# Side-chain swaps in a minibinder against a Providencia helix-turn-helix protein

The target was a DNA-binding helix-turn-helix protein from Providencia.

Target sequence: MNERKPNNLSLGKFIQKERLARQMTTTEIAQAISVSERVYSHYEEGSVSIYIEHLVALSSILKIDLQLFFDAYLNPEK

Starting binder sequence: MSEFEKREEEAYNRIADIGEKVLKKFLEKSKNEAVKRFLADNFYDDVKYNIEELSGYSDEEIEKKFTELAKLLQ

A model of the two together, with the target as the first chain:
């Protein structure tokens, strides 16, 4: 069994879905929040915790209420 | 532990203590369980990420920064 945090996986999947819906590449979104594409890829994979300032930046860029990120984090089945 | 590591740990503890006090009141009254869970899991990592910037702020400026964060997370 994988002992990774399912909350990070759920949040990462949510972020990926919303990026793809807006037809953005990982390069474009990583540049927009001022991180490397490698760091951004880790966020979508759920392999590292995402920093709050990056969630705030994603909320602005994707035009998503910050609450939806927190909801995705709490409810891994969504 | 080196002198650098001691100074970094002291900055971390100072900033984390201020943040805990500010956010404690928010969290005690908040009904937003998702935000509570996220902060419980991630607050200290965020403190570490911001040590270099925040260590140069006064206690009052740090308190203000965490107060603004609490408002965003309502």
């Amino acid at each position: 069994m994988n002992e990774r945090k399912p909350n990070n996986l759920s949040l990462g999947k949510f972020i990926q879905k919303e990026r793809l819906a807006r037809q953005m590449t990982t390069t474009e979104i990583a540049q927009a929040i001022s991180v490397s594409e490698r760091v951004y890829s880790h966020y979508e994979e759920g392999s590292v915790s995402i920093y709050i300032e990056h969630l705030v930046a994603l909320s602005s860029i994707l035009k998503i209420d910050l609450q939806l990120f927190f909801d995705a984090y709490l409810n891994p089945e969504k | 532990m080196s002198e650098f590591e001691k100074r970094e740990e002291e900055a971390y503890n100072r900033i984390a203590d201020i943040g805990e006090k500010v956010l404690k009141k928010f969290l005690e009254k908040s009904k937003n369980e998702a935000v509570k869970r996220f902060l419980a899991d991630n607050f200290y990592d965020d403190v570490k990420y911001n040590i270099e910037e925040l260590s140069g702020y006064s206690d009052e400026e740090i308190e203000k920064k965490f107060t603004e964060l609490a408002k965003l997370l309502q």

All complexes were computer models, and all binding outcomes were predictions rather than measurements.

## Trial 1: N32S+D46N

In the starting binder, loop residue Asn32 hydrogen-bonded to target Gln67. Binder Asp46, in helix 2, lay against target Tyr51 and Ile52 and bonded to the Ile52 backbone.

N32S+D46N seemed to enhance predicted affinity. Ser32 kept the bond to Gln67, while Asn46 retained the old contacts and added a hydrogen bond to the backbone of target Ile50. An amide can both donate and accept hydrogen bonds, so it plausibly suited this backbone better than a carboxylate, although neither swap was tested alone. Both entered the template, the best design so far and the basis for the next trial.

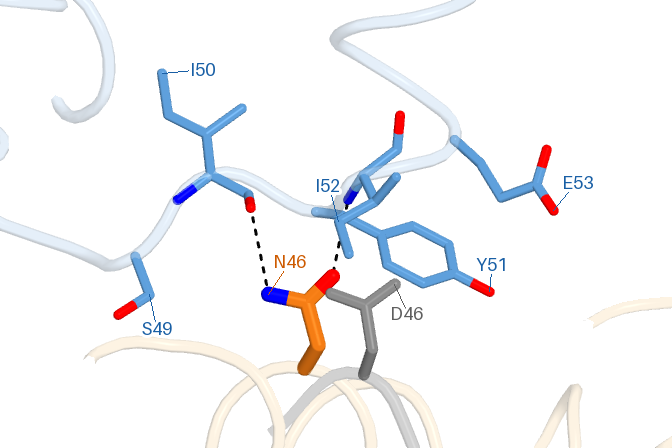
D46N beside target Ile50, Tyr51 and Ile52, with the old side chain in gray, the new one in orange and target residues in blue. Dashes in these pictures mark polar contacts in a single prediction; the description keeps to bonds found in a majority of the models.

## Trial 2: F38Y+N42D

Both swaps fell in binder helix 2. Phe38 nestled against target Ile52, Leu55, Phe70 and Tyr73, and Asn42 hydrogen-bonded to target Ser49 and Tyr73.

Against the target, the F38Y+N42D form was predicted to perform far worse than the template. No reliable bound arrangement emerged, so new contacts could not be assigned. A hydroxyl among hydrophobic residues, the loss of an amide donor, or both may have been responsible.

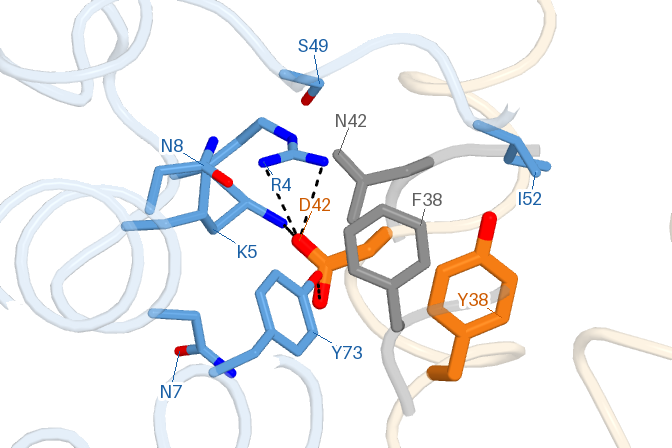
F38Y+N42D with target residues including Ser49, Ile52 and Tyr73.

## Trial 3: E53D

The binder's Glu53, in helix 2, only grazed target Tyr51. Aspartate preserved its charge on a shorter side chain.

In the model, E53D rendered the binder far less sticky toward the target. Asp53 had no lasting target contact, and binder Asp45 came to rest on target Ser49. These small changes did not explain so large a loss, though aspartate's weaker tendency to form helices may have contributed.

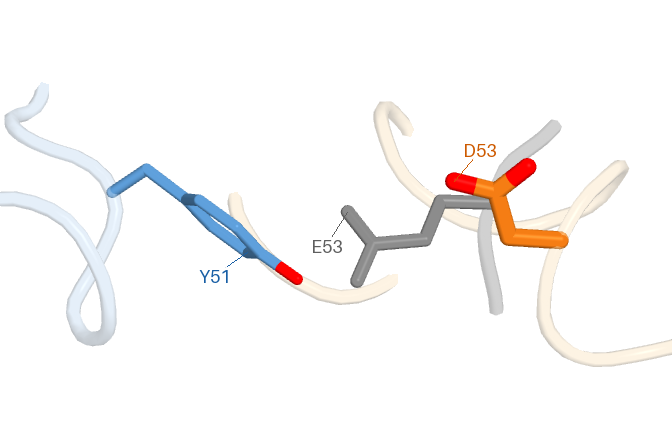
E53D in the binder, shown with target Tyr51.

## Trial 4: N50L

Binder Asn50, in helix 2, rested against target Tyr51. Leucine offered a nonpolar side chain of similar size.

N50L appeared to raise predicted affinity and joined the template. Leu50 also lay on Tyr51, where a hydrocarbon probably suited the aromatic ring better than an amide. Elsewhere, binder Tyr49 gained a hydrogen bond to the backbone of target Ser49, binder Phe38 traded target Ile52 and Leu55 for Ile50, and binder Ser32 lost its bond to target Gln67.

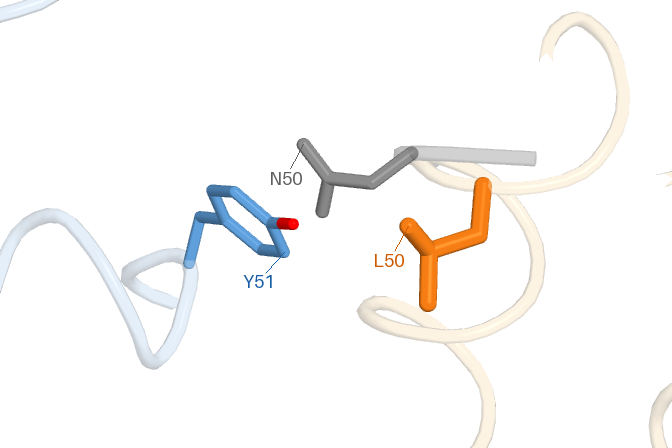
N50L beside target Tyr51.

## Trial 5: R37P+L72I

Arg37, in binder helix 2, leaned on target Tyr73 and Leu74. Leu72, in binder helix 3, touched target Val56.

The R37P+L72I form was computed to perform worse against the target than the template. Pro37 reached Leu74 but not Tyr73, whereas Ile72 still met Val56. Proline lacks the backbone hydrogen needed for regular helical bonding, which made it the likelier cause, but the swaps were not separated.

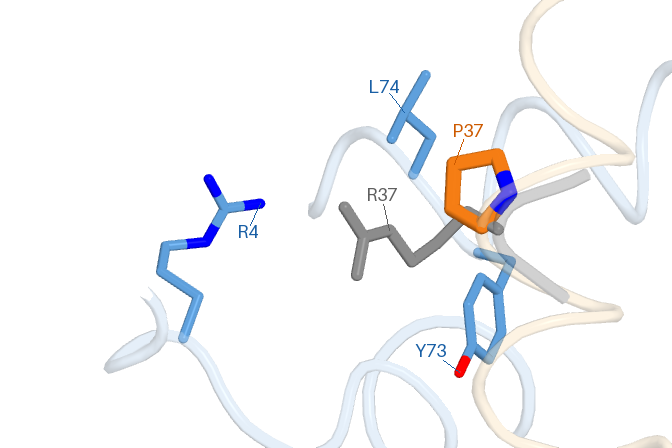
R37P with target Arg4, Tyr73 and Leu74.

## Trial 6: V35I+N46Q

Each swap added a carbon to a side chain in binder helix 2. Val35 touched target Phe70, while Asn46 bonded to the backbone of target Ile50 and Ile52 and lay against Tyr51 and Ile52.

As modeled, V35I+N46Q left the binder about as sticky toward the target as before, and the template was retained. Ile35 and Gln46 reproduced the old contacts, suggesting that either length of amide could serve the target backbone.

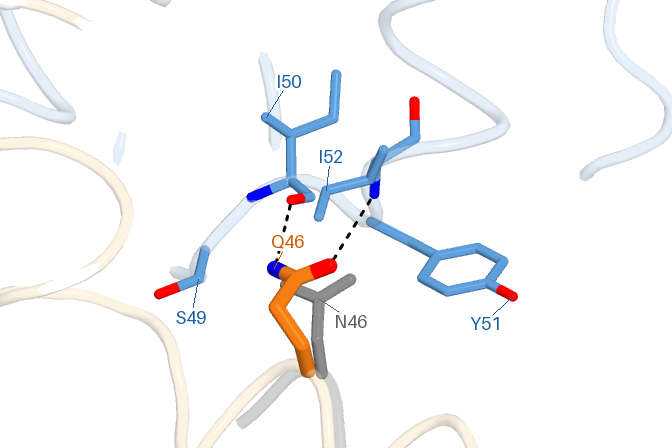
N46Q alongside target Ser49, Ile50, Tyr51 and Ile52.

## Trial 7: S32A+L69D

Binder Ser32 by now only brushed target Gln67. Leu69, in binder helix 3, sat against target Ile52 and Glu53.

S32A+L69D seemed to diminish predicted affinity greatly. Ala32 made no persistent contact, and Asp69 exchanged the leucine's packing for a hydrogen bond to target Tyr51. Placing a carboxylate near a hydrophobic isoleucine and an acidic glutamate probably cost more than that bond returned, although S32A could have shared in the loss.

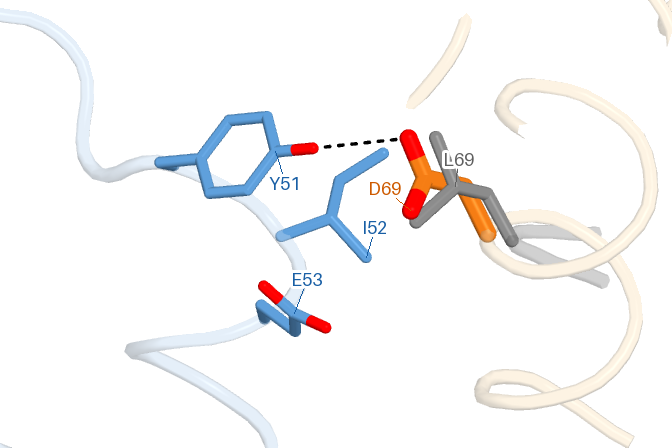
L69D with target Tyr51, Ile52 and Glu53.

## Trial 8: L72H

Binder Leu72, which touched target Val56, was replaced by the more polar histidine.

Against the target, the L72H form performed on a par with the template in the prediction, and it was not adopted. His72 still rested on Val56. This contact apparently did not require a strictly aliphatic side chain.

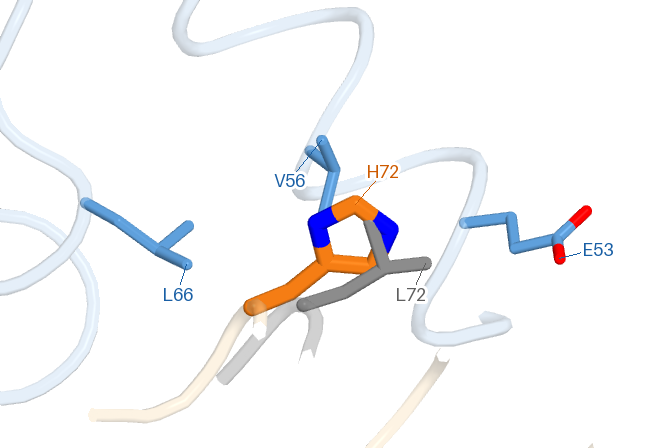
L72H with target Glu53, Val56 and Leu66.

## Trial 9: A34G+Y49W

In binder helix 2, Ala34 fitted against target Phe70 and Leu74. Binder Tyr49 lay on target Ser49 and Tyr51 and bonded to the Ser49 backbone.

By prediction, A34G+Y49W made the binder neither appreciably more nor less sticky, so the template stood. Gly34 kept only glancing contacts, while Trp49 gave up the hydrogen bond and spread over target Tyr51 and His54. Both swaps may have been neutral, or a gain from one may have offset a loss from the other.

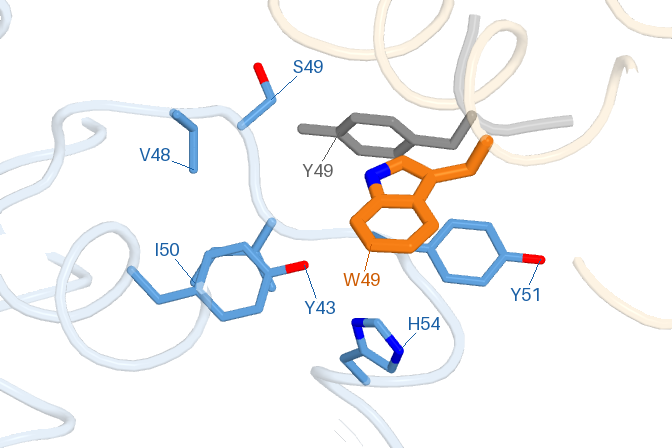
Y49W with target residues including Ser49, Tyr51 and His54.

## Trial 10: S30V+Y57K

Ser30 and Tyr57 occupied binder loops, and neither touched the target consistently.

S30V+Y57K appeared to enhance computed affinity, and both swaps were carried forward. Val30 and Lys57 likewise lacked lasting contacts, although binder Phe38 regained target Leu55. An indirect effect on the binder's shape or charge was possible, but the contacts gave no direct explanation.

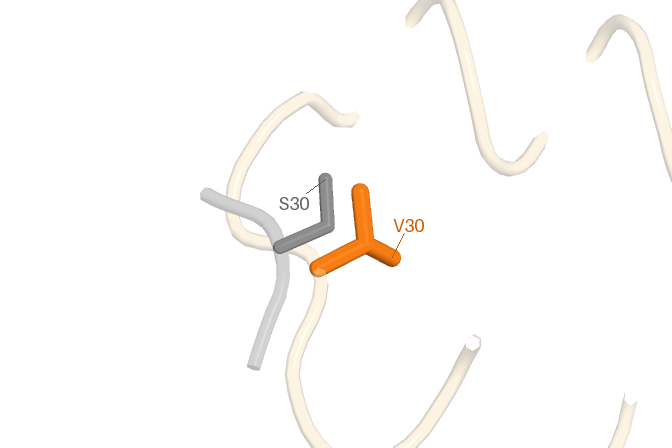
S30V, with no target residue near enough to be drawn.

## Trial 11: F38V

Binder Phe38 now lay among target Ile50, Leu55, Phe70 and Tyr73. Valine kept the position hydrophobic while reducing its size.

The F38V form was predicted to fare far worse against the target than the template. Val38 reached only Phe70 and Tyr73. Binder Asn42 also lost a hydrogen bond to target Asn8, and binder Asn46 lost its packing against target Ile52. Valine was probably too short to fill the hydrophobic site.

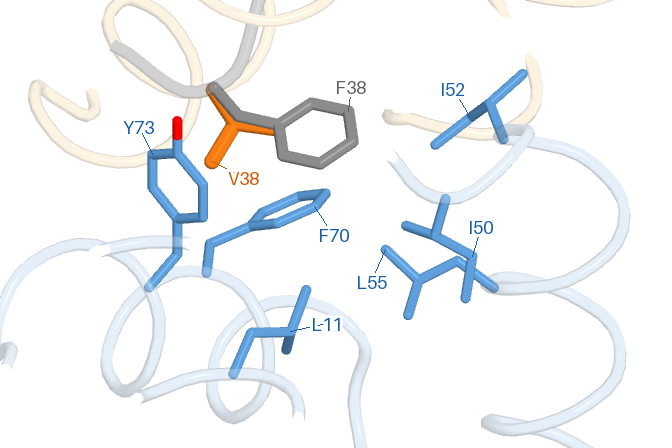
F38V with target residues including Ile50, Leu55, Phe70 and Tyr73.

## Trial 12: Y49G

This swap removed the side chain of binder Tyr49, which contacted target Tyr51 and Ser49 and bonded to the latter's backbone.

In the calculation, Y49G rendered the binder less sticky toward the target. Gly49 scarcely reached Tyr51, and binder Leu50 lost its hold on that ring too. The missing aromatic surface was a likely cause, perhaps compounded by glycine's flexibility within a helix.

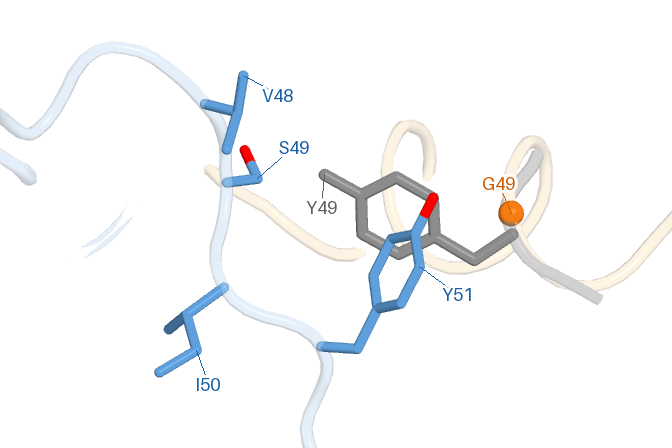
Y49G with target Val48, Ser49, Ile50 and Tyr51.

## Trial 13: F38Y

Here a hydroxyl was added to binder Phe38, whose ring touched target Ile50, Leu55, Phe70 and Tyr73.

F38Y seemed to lower predicted affinity. Tyr38 kept Phe70 and Tyr73 and hydrogen-bonded to the Ile50 backbone, but no longer packed against Ile50 or Leu55. The polar bond apparently did not repay the lost nonpolar contact. The decline was milder than in trial 2, hinting that N42D had added harm there, although the templates differed.

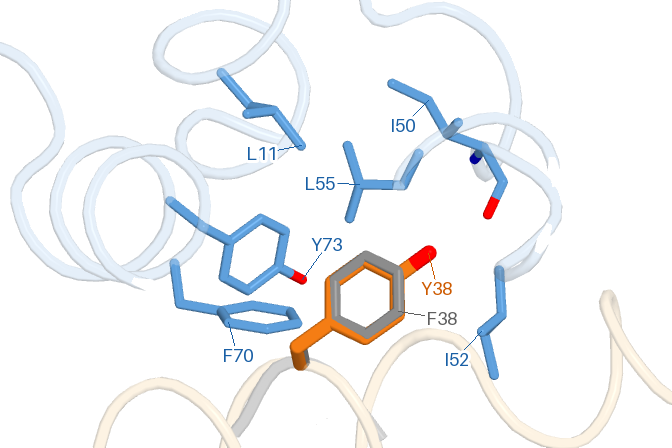
F38Y with target residues including Ile50, Leu55, Phe70 and Tyr73.

## Trial 14: F38I

Isoleucine, a carbon larger than valine, next replaced binder Phe38 in the same cluster of target side chains.

Against the target, the modeled F38I form performed far worse than the template. Ile38 held Phe70 and Tyr73 of the target but missed Ile50 and Leu55, and binder Asn46 and Leu69 both stopped packing against target Ile52. Taken with F38V and F38Y, this suggested that the site needed both the reach of a ring and a nonpolar tip.

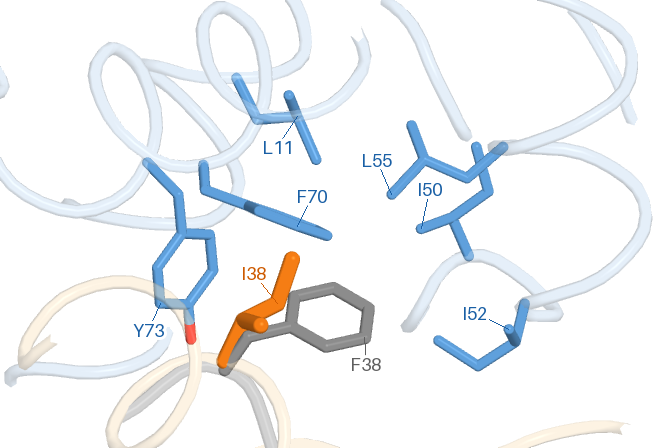
F38I with target residues including Ile50, Ile52, Leu55 and Phe70.

## Trial 15: V35L

Binder Val35, which touched target Phe70 from helix 2, was changed to leucine.

In the model, V35L made the binder stickier toward the target, and this design became the template. Leu35 still met Phe70, while binder Asn42 lost its bond to target Asn8 and binder Leu69 lost contact with target Ile52. The contacts alone therefore did not explain the gain. Leucine favors helices more than the beta-branched valine and isoleucine do, which might account for an improvement not seen with V35I+N46Q.

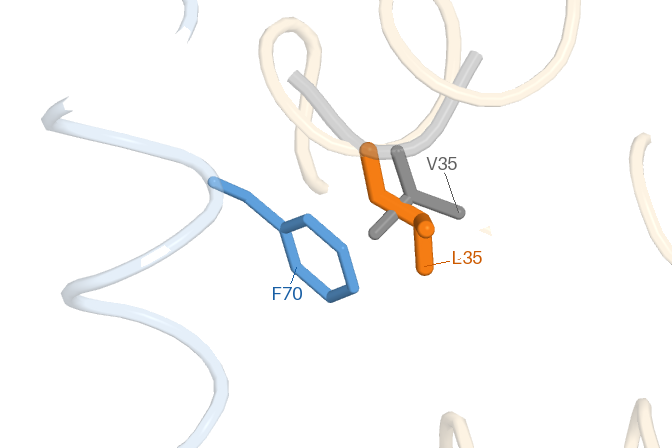
V35L beside target Phe70.

## Trial 16: S32R+L72N

In this template, binder Ser32 again hydrogen-bonded to target Gln67, and binder Leu72 lay against target Val56.

S32R+L72N appeared to diminish computed affinity. Arg32 bonded to and rested on Gln67 and formed a salt bridge with target Asp71, but Asn72 only skimmed target Val56 and Leu66. Since histidine had preserved the Val56 contact and been tolerated, lost packing may have mattered more than polarity. A cost from arginine could not be excluded.

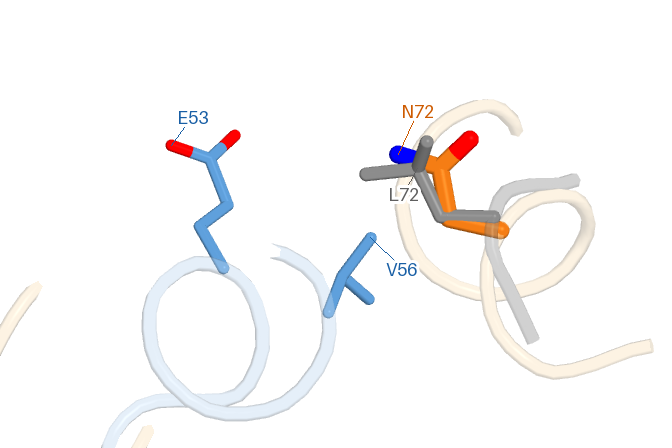
L72N with target Glu53 and Val56.

## Trial 17: N42D+N46L

Binder Asn42 hydrogen-bonded to target Ser49 and Tyr73. Binder Asn46 bonded to the backbone of target Ile50 and Ile52 and lay against Tyr51 and Ile52.

The N42D+N46L form was predicted to perform far worse than the template, and it could not be placed on the target with confidence. Leucine's side chain cannot form hydrogen bonds and charged aspartate cannot donate them, so the pair probably disrupted this polar network. Both trials containing N42D ended this way, but neither isolated it.

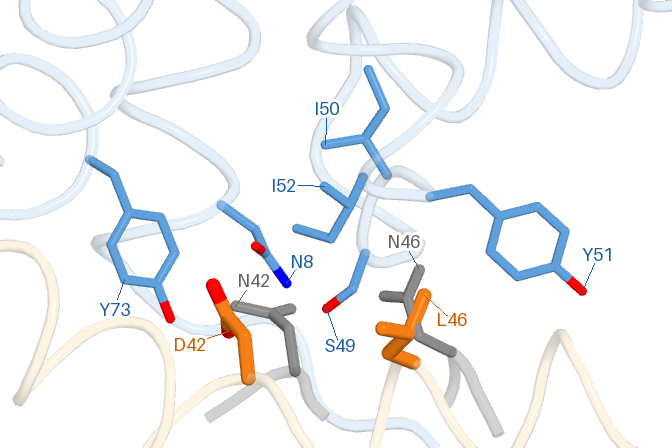
N42D+N46L with target residues including Ser49, Ile50, Ile52 and Tyr73.

## The resulting design: S30V+N32S+V35L+D46N+N50L+Y57K

The best design was the template from trial 15, which also carried the swaps of trials 1, 4 and 10. It was predicted to bind far better than the starting design, and its interface was modeled with confidence.

Final binder sequence: MSEFEKREEEAYNRIADIGEKVLKKFLEKVKSEALKRFLADNFYDNVKYLIEELSGKSDEEIEKKFTELAKLLQ

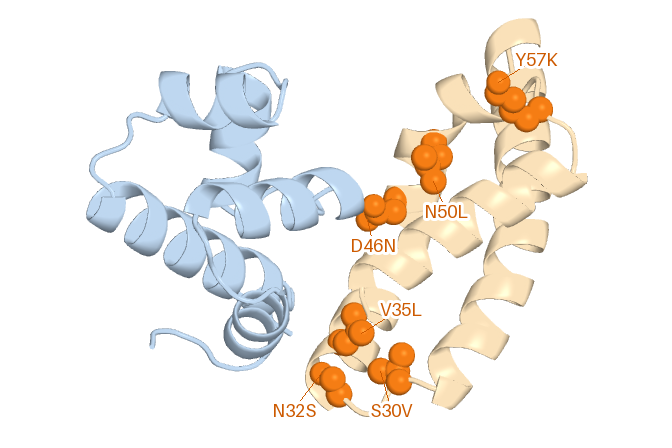
The whole final complex, with the target in pale blue, the binder in pale orange and side chains that differ from the start as orange spheres.

## What the predictions favored

The predictions favored an interface carried mainly by binder helix 2, with phenylalanine at position 38 reaching target Ile50, Leu55, Phe70 and Tyr73. Around it, they preferred leucine at 35 against target Phe70, and an aromatic residue at 49 and leucine at 50 against target Tyr51. The best designs also had neutral amides at binder positions 42 and 46, the first bonding to target Ser49 and Tyr73 and the second to the backbone of target Ile50 and Ile52. Binder helix 3 gave support through leucine at 69 and a side chain at 72 able to pack against target Val56.

The clearest binder changes to avoid were a smaller branched residue or a hydroxyl at 38, glycine at 49 and aspartate at 53. Paired swaps argued less firmly against proline at 37, aspartate at 42 or 69, leucine at 46 and asparagine at 72. In trials 7, 13 and 16, new polar bonds accompanied lost hydrophobic packing and predicted binding fell, so the models favored keeping that packing intact.